Client: Which surface does the nanobody cover? The target is a Toprim domain-containing protein from Candidatus Pacearchaeota.

Target sequence: MNEKLLKEMDNAKGYLIIVEGKKDKWALEQLGFRNIFVIHETGKSLGEKIEQIQQICSKKDKACILTDFDKKGKQMYLLLKSKLNESGVRMYNTLRNSLLKERISHIEGLYKYMEKQEEKNETRRNNS

Starting nanobody, numbered sequentially: QVQLQESGGGSVQAGGSLKLSCAASGRTYSIIAMGWFRQAPGQDREFVATIGYGGKTKYADSVKGRFTISRDNAKNTGYLQMNSLKPEDTAVYYCAAVRRLRLRRVSDADYWGQGTQVTVSS

A model of the two together, with the target as the first chain:
């Protein structure tokens, strides 16, 4: 396992995590994330969702936007980032940037990605 | 950064039950998997059970059907319910936690408790 990524994930667990759908939420819950807001689960307008996020984050919390890295997910990221910045919500971008560098395309697949990384590290230890 | 404290150990007769607890403190949200290992005199520390943050469990074959691992994420506490205890279950039981998905081997654990003695008499 990449120790830098583990530390970045640990840091993010203290923040509000914003994801697209229920499958993303499930995958992150298996990794120990607790504070997850699902954009597509509510029947509210985007403005109402931004207000909800603002109420949750307050002055001391940050938000971590983990929408997918496909075209739609990147567009959603930019829109959310803009609207949340306008509302005074602080961002934690480090984890998202690291996931992009790892070429993860969908947050739903993060659990499987980590399983592969743990298998790879176990093989390396056994061979040394 | 994380400290683990076991409790609930003791002596019971064969066929009895005990429930072990493991309270985590410190940076507890970094823990993904929790588990129990045990070490009998003269033996290596061996895997007993593990539970993921979402509740997925695995057990050693020797304890399947008799032991139940659980956790309360709000309390940062893990539990091991041990039923139908046998003299062969006598050991020091150690709580372990890991920042990763897999907790199966001694070398996987990031954090250990100090251990609690379980003694099962005939």
């Amino acid at each position: 396992m990449n120790e830098k990524l583990l530390k970045e994930m640990d840091n993010a667990k203290g923040y509000l995590i914003i994801v697209e759908g229920k499958k993303d939420k499930w995958a992150l819950e298996q990794l120990g994330f607790r504070n997850i807001f699902v954009i597509h689960e509510t029947g509210k307008s985007l403005g109402e969702k931004i207000e909800q996020i603002q109420q949750i984050c307050s002055k001391k919390d940050k938000a971590c936007i983990l929408t997918d890295f496909d075209k739609k997910g990147k567009q959603m990221y930019l829109l959310l980032k803009s609207k949340l910045n306008e509302s005074g919500v602080r961002m934690y971008n480090t984890l998202r940037n690291s996931l992009l560098k790892e070429r993860i395309s969908h947050i739903e697949g993060l659990y499987k990605y980590m399983e592969k990384q743990e298998e790879k590290n176990e093989t390396r230890r056994n061979n040394s | 950064q994380v400290q683990l404290q076991e409790s609930g150990g003791g002596s019971v007769q064969a066929g009895g039950s005990l429930k072990l607890s493991c309270a985590a403190s410190g940076r507890t949200y970094s823990i993904i998997a929790m588990g129990w290992f045990r070490q009998a005199p003269g033996q290596d520390r061996e895997f007993v059970a593990t539970i993921g943050y979402g509740g997925k469990t695995k057990y050693a074959d020797s304890v399947k059907g008799r032991f139940t691992i659980s956790r309360d994420n709000a309390k940062n506490t893990g539990y091991l319910q041990m039923n139908s205890l046998k003299p062969e279950d006598t050991a020091v039981y150690y709580c372990a936690a890991v920042r990763r998905l897999r907790l199966r081997r001694v070398s996987d654990a990031d954090y250990w408790g100090q251990g609690t003695q379980v003694t099962v008499s005939s």

Consultant: The site is mostly helical and draws on both ends of the target's chain. Every structure and verdict here is a model's prediction, and none comes from an experiment. The starting nanobody has no reliable placement.

Client: What does G54R in CDR2 do?

Consultant: The prediction is about level with the start. Neither version settles on the target, so there are no contacts to compare, and glycine stays.

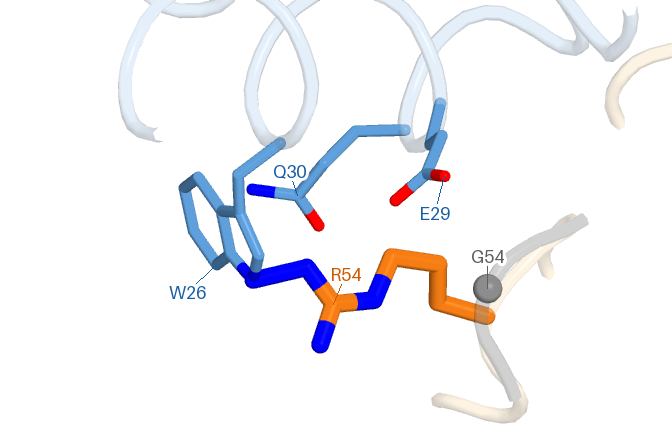
G54R near target W26, E29 and Q30, with the old side chain gray, the new one orange and target residues blue. Dashes in these pictures mark polar contacts in a single prediction; the text counts only contacts that most of the models share.

Client: And G52R with Y53P, in the same loop?

Consultant: This mutant comes out far ahead in the prediction and becomes the current lead. A defined interface appears: R52 hydrogen-bonds to target Y111 and forms a salt bridge with E115, while P53 rests against target Q30 and G32. Arginine suits the acidic partner and proline may stiffen the loop, but their shares can't be separated.

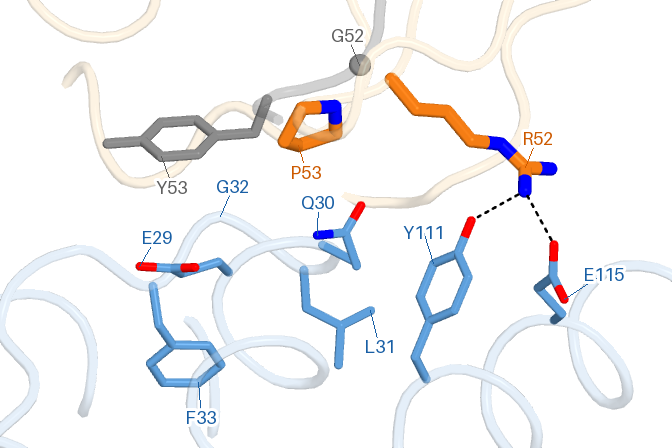
G52R and Y53P with target Q30, G32, Y111 and E115.

Client: How about S30L and I32W in CDR1?

Consultant: The pair is less likely to bind, by the model, and is dropped. S30 hydrogen-bonds to target D10, and I32 lies against target L31. The mutant docks differently, with leucine by target E3 and tryptophan against Y111, M114, E115 and E118. Either the lost hydroxyl or the added bulk could be responsible.

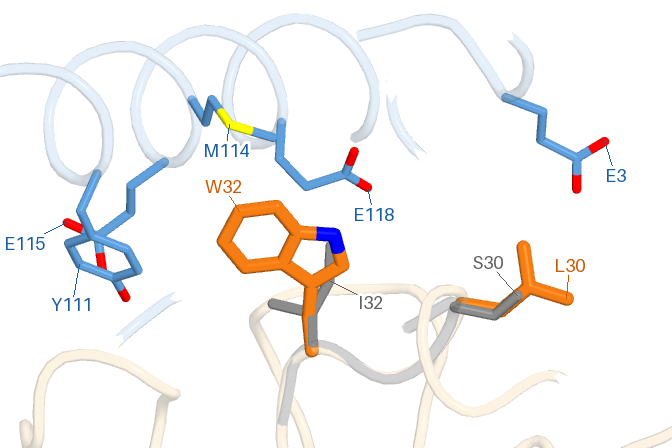
S30L and I32W near target E3, Y111, M114, E115 and E118, with the old binder laid onto the new pose.

Client: What happens with R100Q in CDR3?

Consultant: It falls far behind in the prediction. R100 pairs with target E3 and leans on L6 and E118, despite the nearby positive R125. Neutral glutamine loses the salt bridge and only grazes L6 and E118. Binder L101 and R102 also lose their backbone bonds to E118, suggesting that R100 positions the loop.

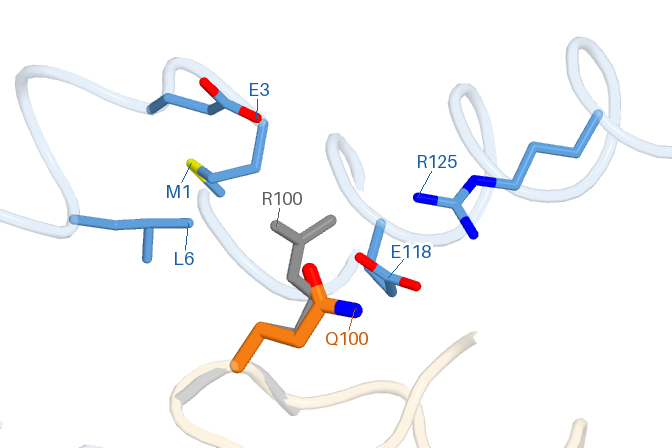
R100Q with target E3, L6, E118 and R125.

Client: L101Y, next door?

Consultant: By the model, it is much less likely to bind. L101 nestles among target L31, Y111, M114, E115 and E118, with its backbone hydrogen-bonded to E118. With tyrosine, the nanobody has no dependable placement. The ring may be too large for this partly hydrophobic hollow.

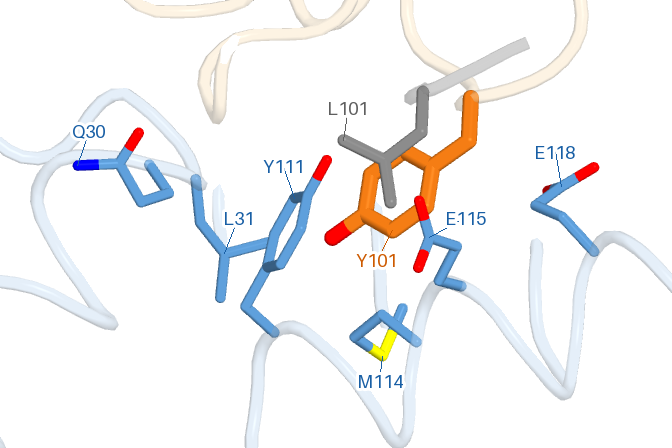
L101Y among target L31, Y111, M114, E115 and E118.

Client: What about R52Y?

Consultant: That leaves the design far behind the current lead in the prediction. Arginine's links to target Y111 and E115 give way to an unresolved interface. Tyrosine can hydrogen-bond but carries no positive charge, which is probably what E115 calls for.

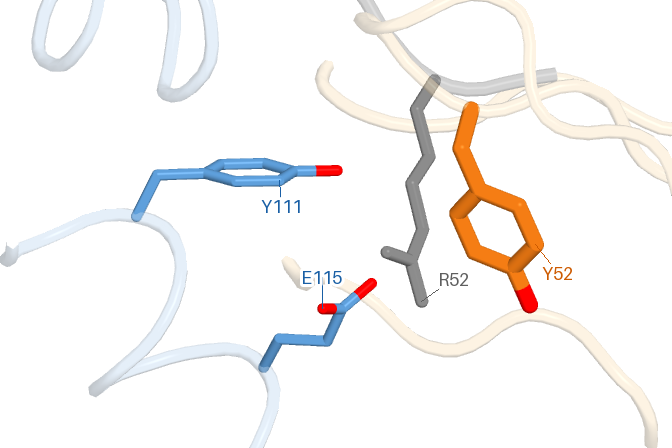
R52Y with target Y111 and E115.

Client: And G54S?

Consultant: The model rates it less likely to bind. Glycine only brushes target Q30, whereas serine sits against it and adds a backbone hydrogen bond. Those gains don't explain the loss; the loop may need glycine's backbone freedom.

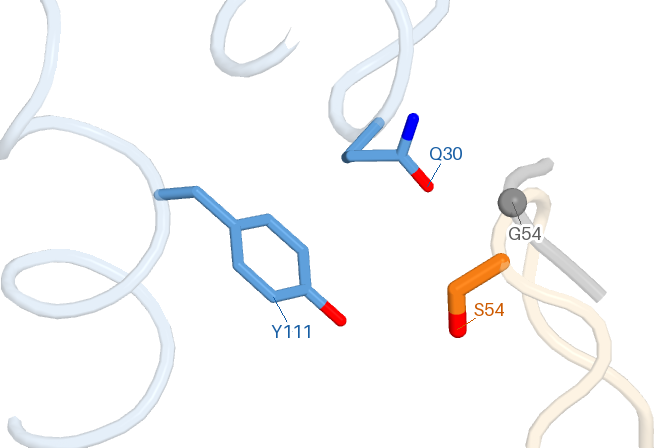
G54S beside target Q30 and Y111.

Client: How does L101F fare?

Consultant: It comes out far behind in the prediction. Phenylalanine keeps leucine's contacts and also reaches target M1. Elsewhere, though, binder S30 loses target D10, I32 loses L31, and R52 loses its bond to Y111 while gaining a salt bridge with E119. Together with tyrosine, this suggests that a ring here unsettles the other loops.

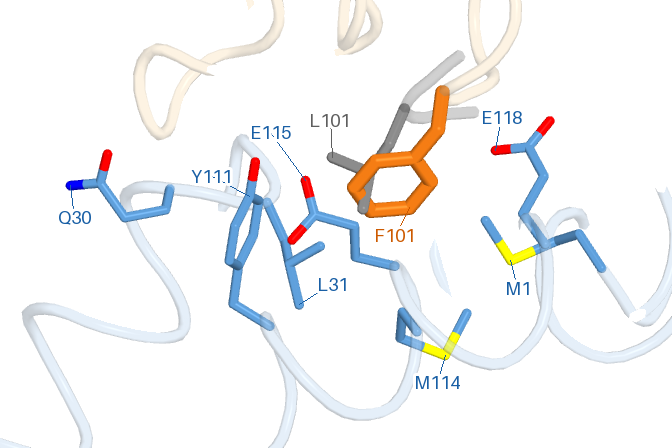
L101F among target M1, L31, Y111, M114, E115 and E118.

Client: Suppose R52S is combined with S107G in CDR3?

Consultant: That mutant is far less likely to bind, by the model. R52's bonds to target Y111 and E115 and S107's light touch on R125 are replaced by an uncertain placement. Losing arginine is the likelier cause, given R52Y, though S107G may contribute.

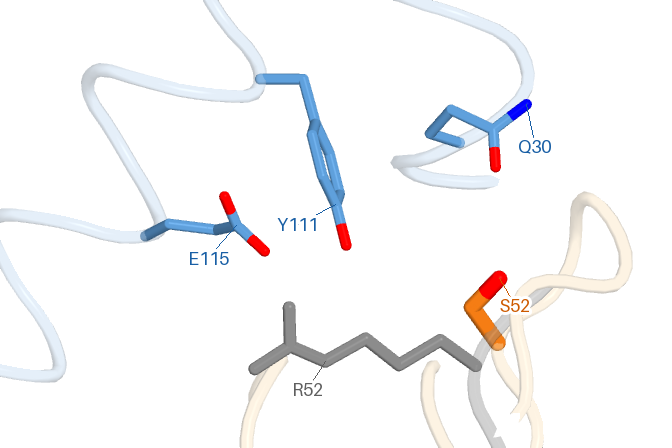
R52S near target Q30, Y111 and E115.

Client: What does R102T do in CDR3?

Consultant: It comes out ahead in the prediction and becomes the current lead. Threonine gives up arginine's salt bridge with target E122 but still lies against that residue. It keeps the backbone bond to E118 and adds another hydrogen bond there, while binder R105 settles against target R125. A short polar side chain may fit this helix more closely.

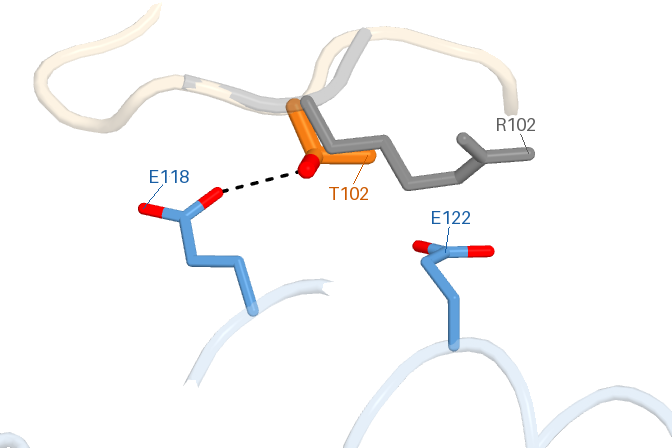
R102T with target E118 and E122.

Client: And R105I, further along?

Consultant: The predicted standing is essentially unchanged, so arginine stays. Isoleucine keeps the contact with target R125 and loses the hydrogen bond to N126. It also removes a pairing of like charges with R125, and binder D108 no longer crowds target E122. These effects may cancel.

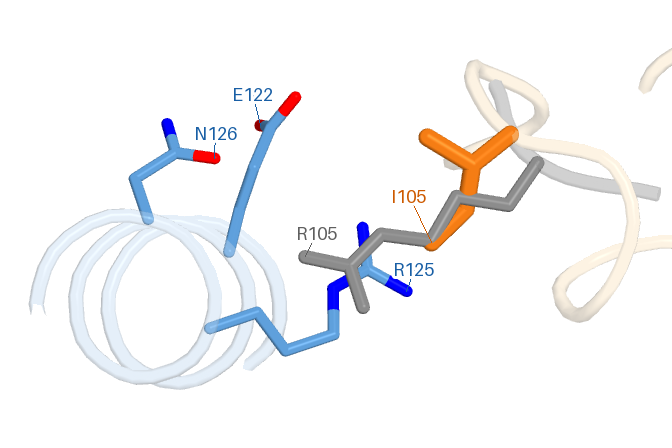
R105I near target E122, R125 and N126.

Client: What about S30D together with D108Y in CDR3?

Consultant: The prediction puts them far behind. Aspartate loses serine's bond to target D10, plausibly through repulsion, and finds no lasting partner. Tyrosine replaces D108's salt bridge to target R125 with a hydrogen bond and surface contact. The nanobody shifts, pulling R27 off target D10 and Y29 off K13 and G14. Neither mutation can be blamed alone.

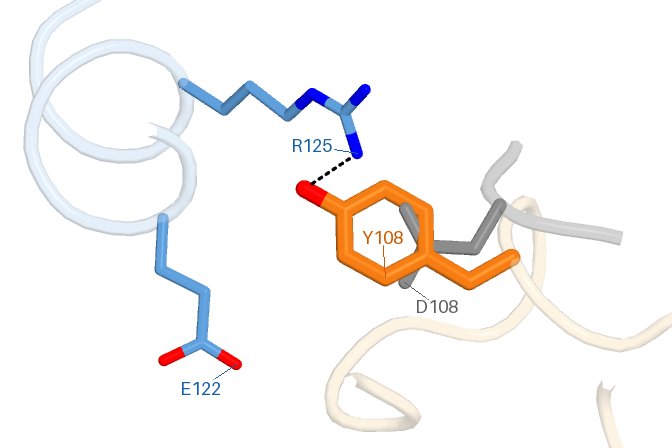
D108Y with target E122 and R125.

Client: R27I in CDR1?

Consultant: By the model, binding becomes much less likely. R27 holds target D10 through a salt bridge and a hydrogen bond to its backbone. Isoleucine can form neither and makes no persistent contact. Binder S30 loses D10 too, and Y29 loses target G14, so R27 seems to anchor the loop.

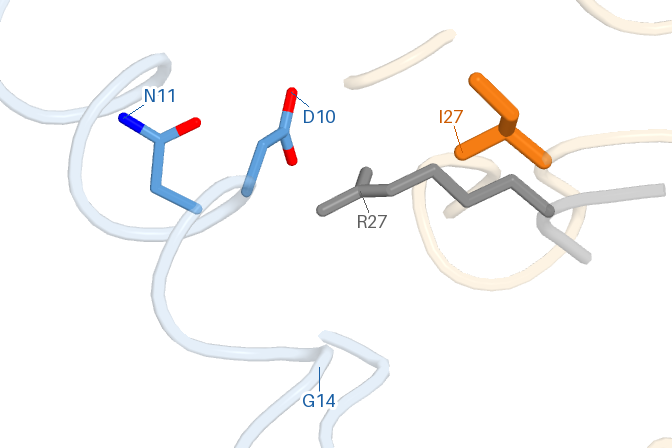
R27I near target D10, N11 and G14.

Client: How does I32V do?

Consultant: This mutant is more likely to bind, by the model, and takes over as the current lead. Isoleucine presses against target L31, while the smaller valine only skims L31 and K13. The contacts don't explain the gain, though less bulk may let the loops seat more easily.

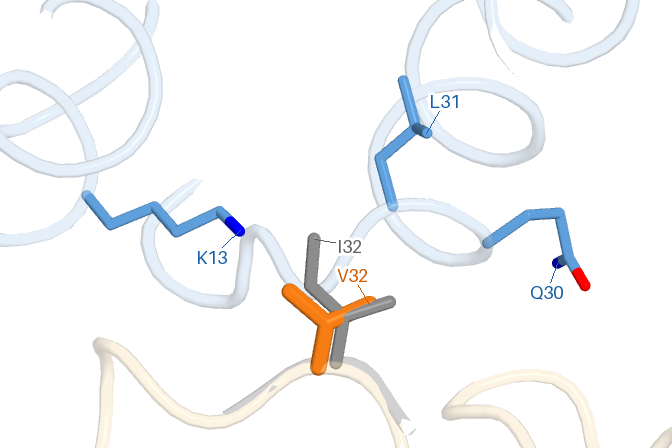
I32V near target K13, Q30 and L31.

Client: And G54P?

Consultant: It lands far behind in the prediction. Proline trades glycine's faint contact with target Q30 for one with W26. Binder P53 leaves target G32, and its backbone bonds to Y111 as R52 lets go. As with serine, restricting the backbone may distort CDR2.

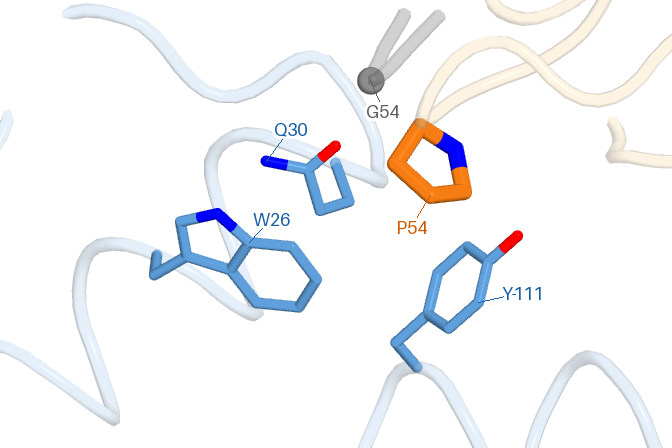
G54P near target W26, Q30 and Y111.

Client: What about Y29S in CDR1?

Consultant: The prediction is about even, so tyrosine stays. Its ring covers target K13 and G14, whereas serine touches only K13. The ring appears dispensable.

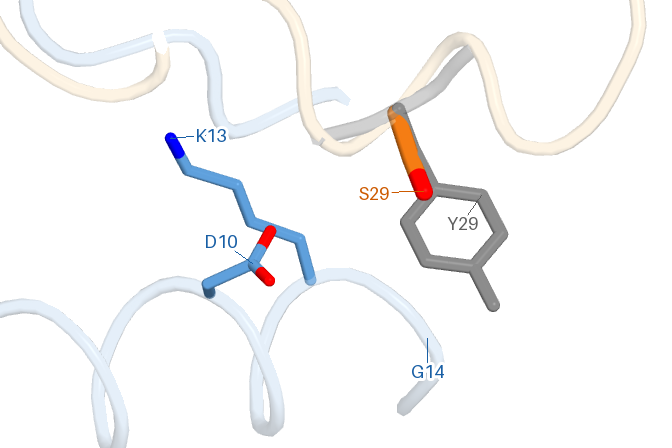
Y29S near target D10, K13 and G14.

Client: Which design is best overall?

Consultant: The one carrying I32V, G52R, Y53P and R102T. It has a confidently modelled interface and comes out far ahead of the start in the prediction.

Its sequence: QVQLQESGGGSVQAGGSLKLSCAASGRTYSIVAMGWFRQAPGQDREFVATIRPGGKTKYADSVKGRFTISRDNAKNTGYLQMNSLKPEDTAVYYCAAVRRLTLRRVSDADYWGQGTQVTVSS

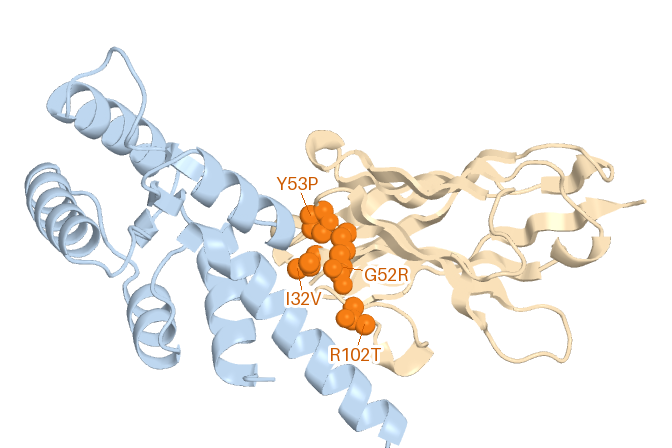
The final complex, with the target pale blue, the binder pale orange and side chains that differ from the start as orange spheres.

Client: So what does this target want from a binder?

Consultant: The predictions favor arginines facing its acidic residues: binder R27 at target D10, R52 at E115 and R100 at E3. They favor leucine at binder 101, in the hollow by target L31, Y111 and M114, with a short polar threonine at 102 beside E118. Compact valine suits binder 32, and proline at 53 followed by glycine suits CDR2. Binder S30 and D108 look worth keeping, although each changes only in paired mutations, while 29 and 105 seem more tolerant.

They argue against removing the anchoring arginines, putting aromatic rings at 101, or placing serine or proline at 54. Extra contact at one position tends not to help when the neighboring loops lose theirs.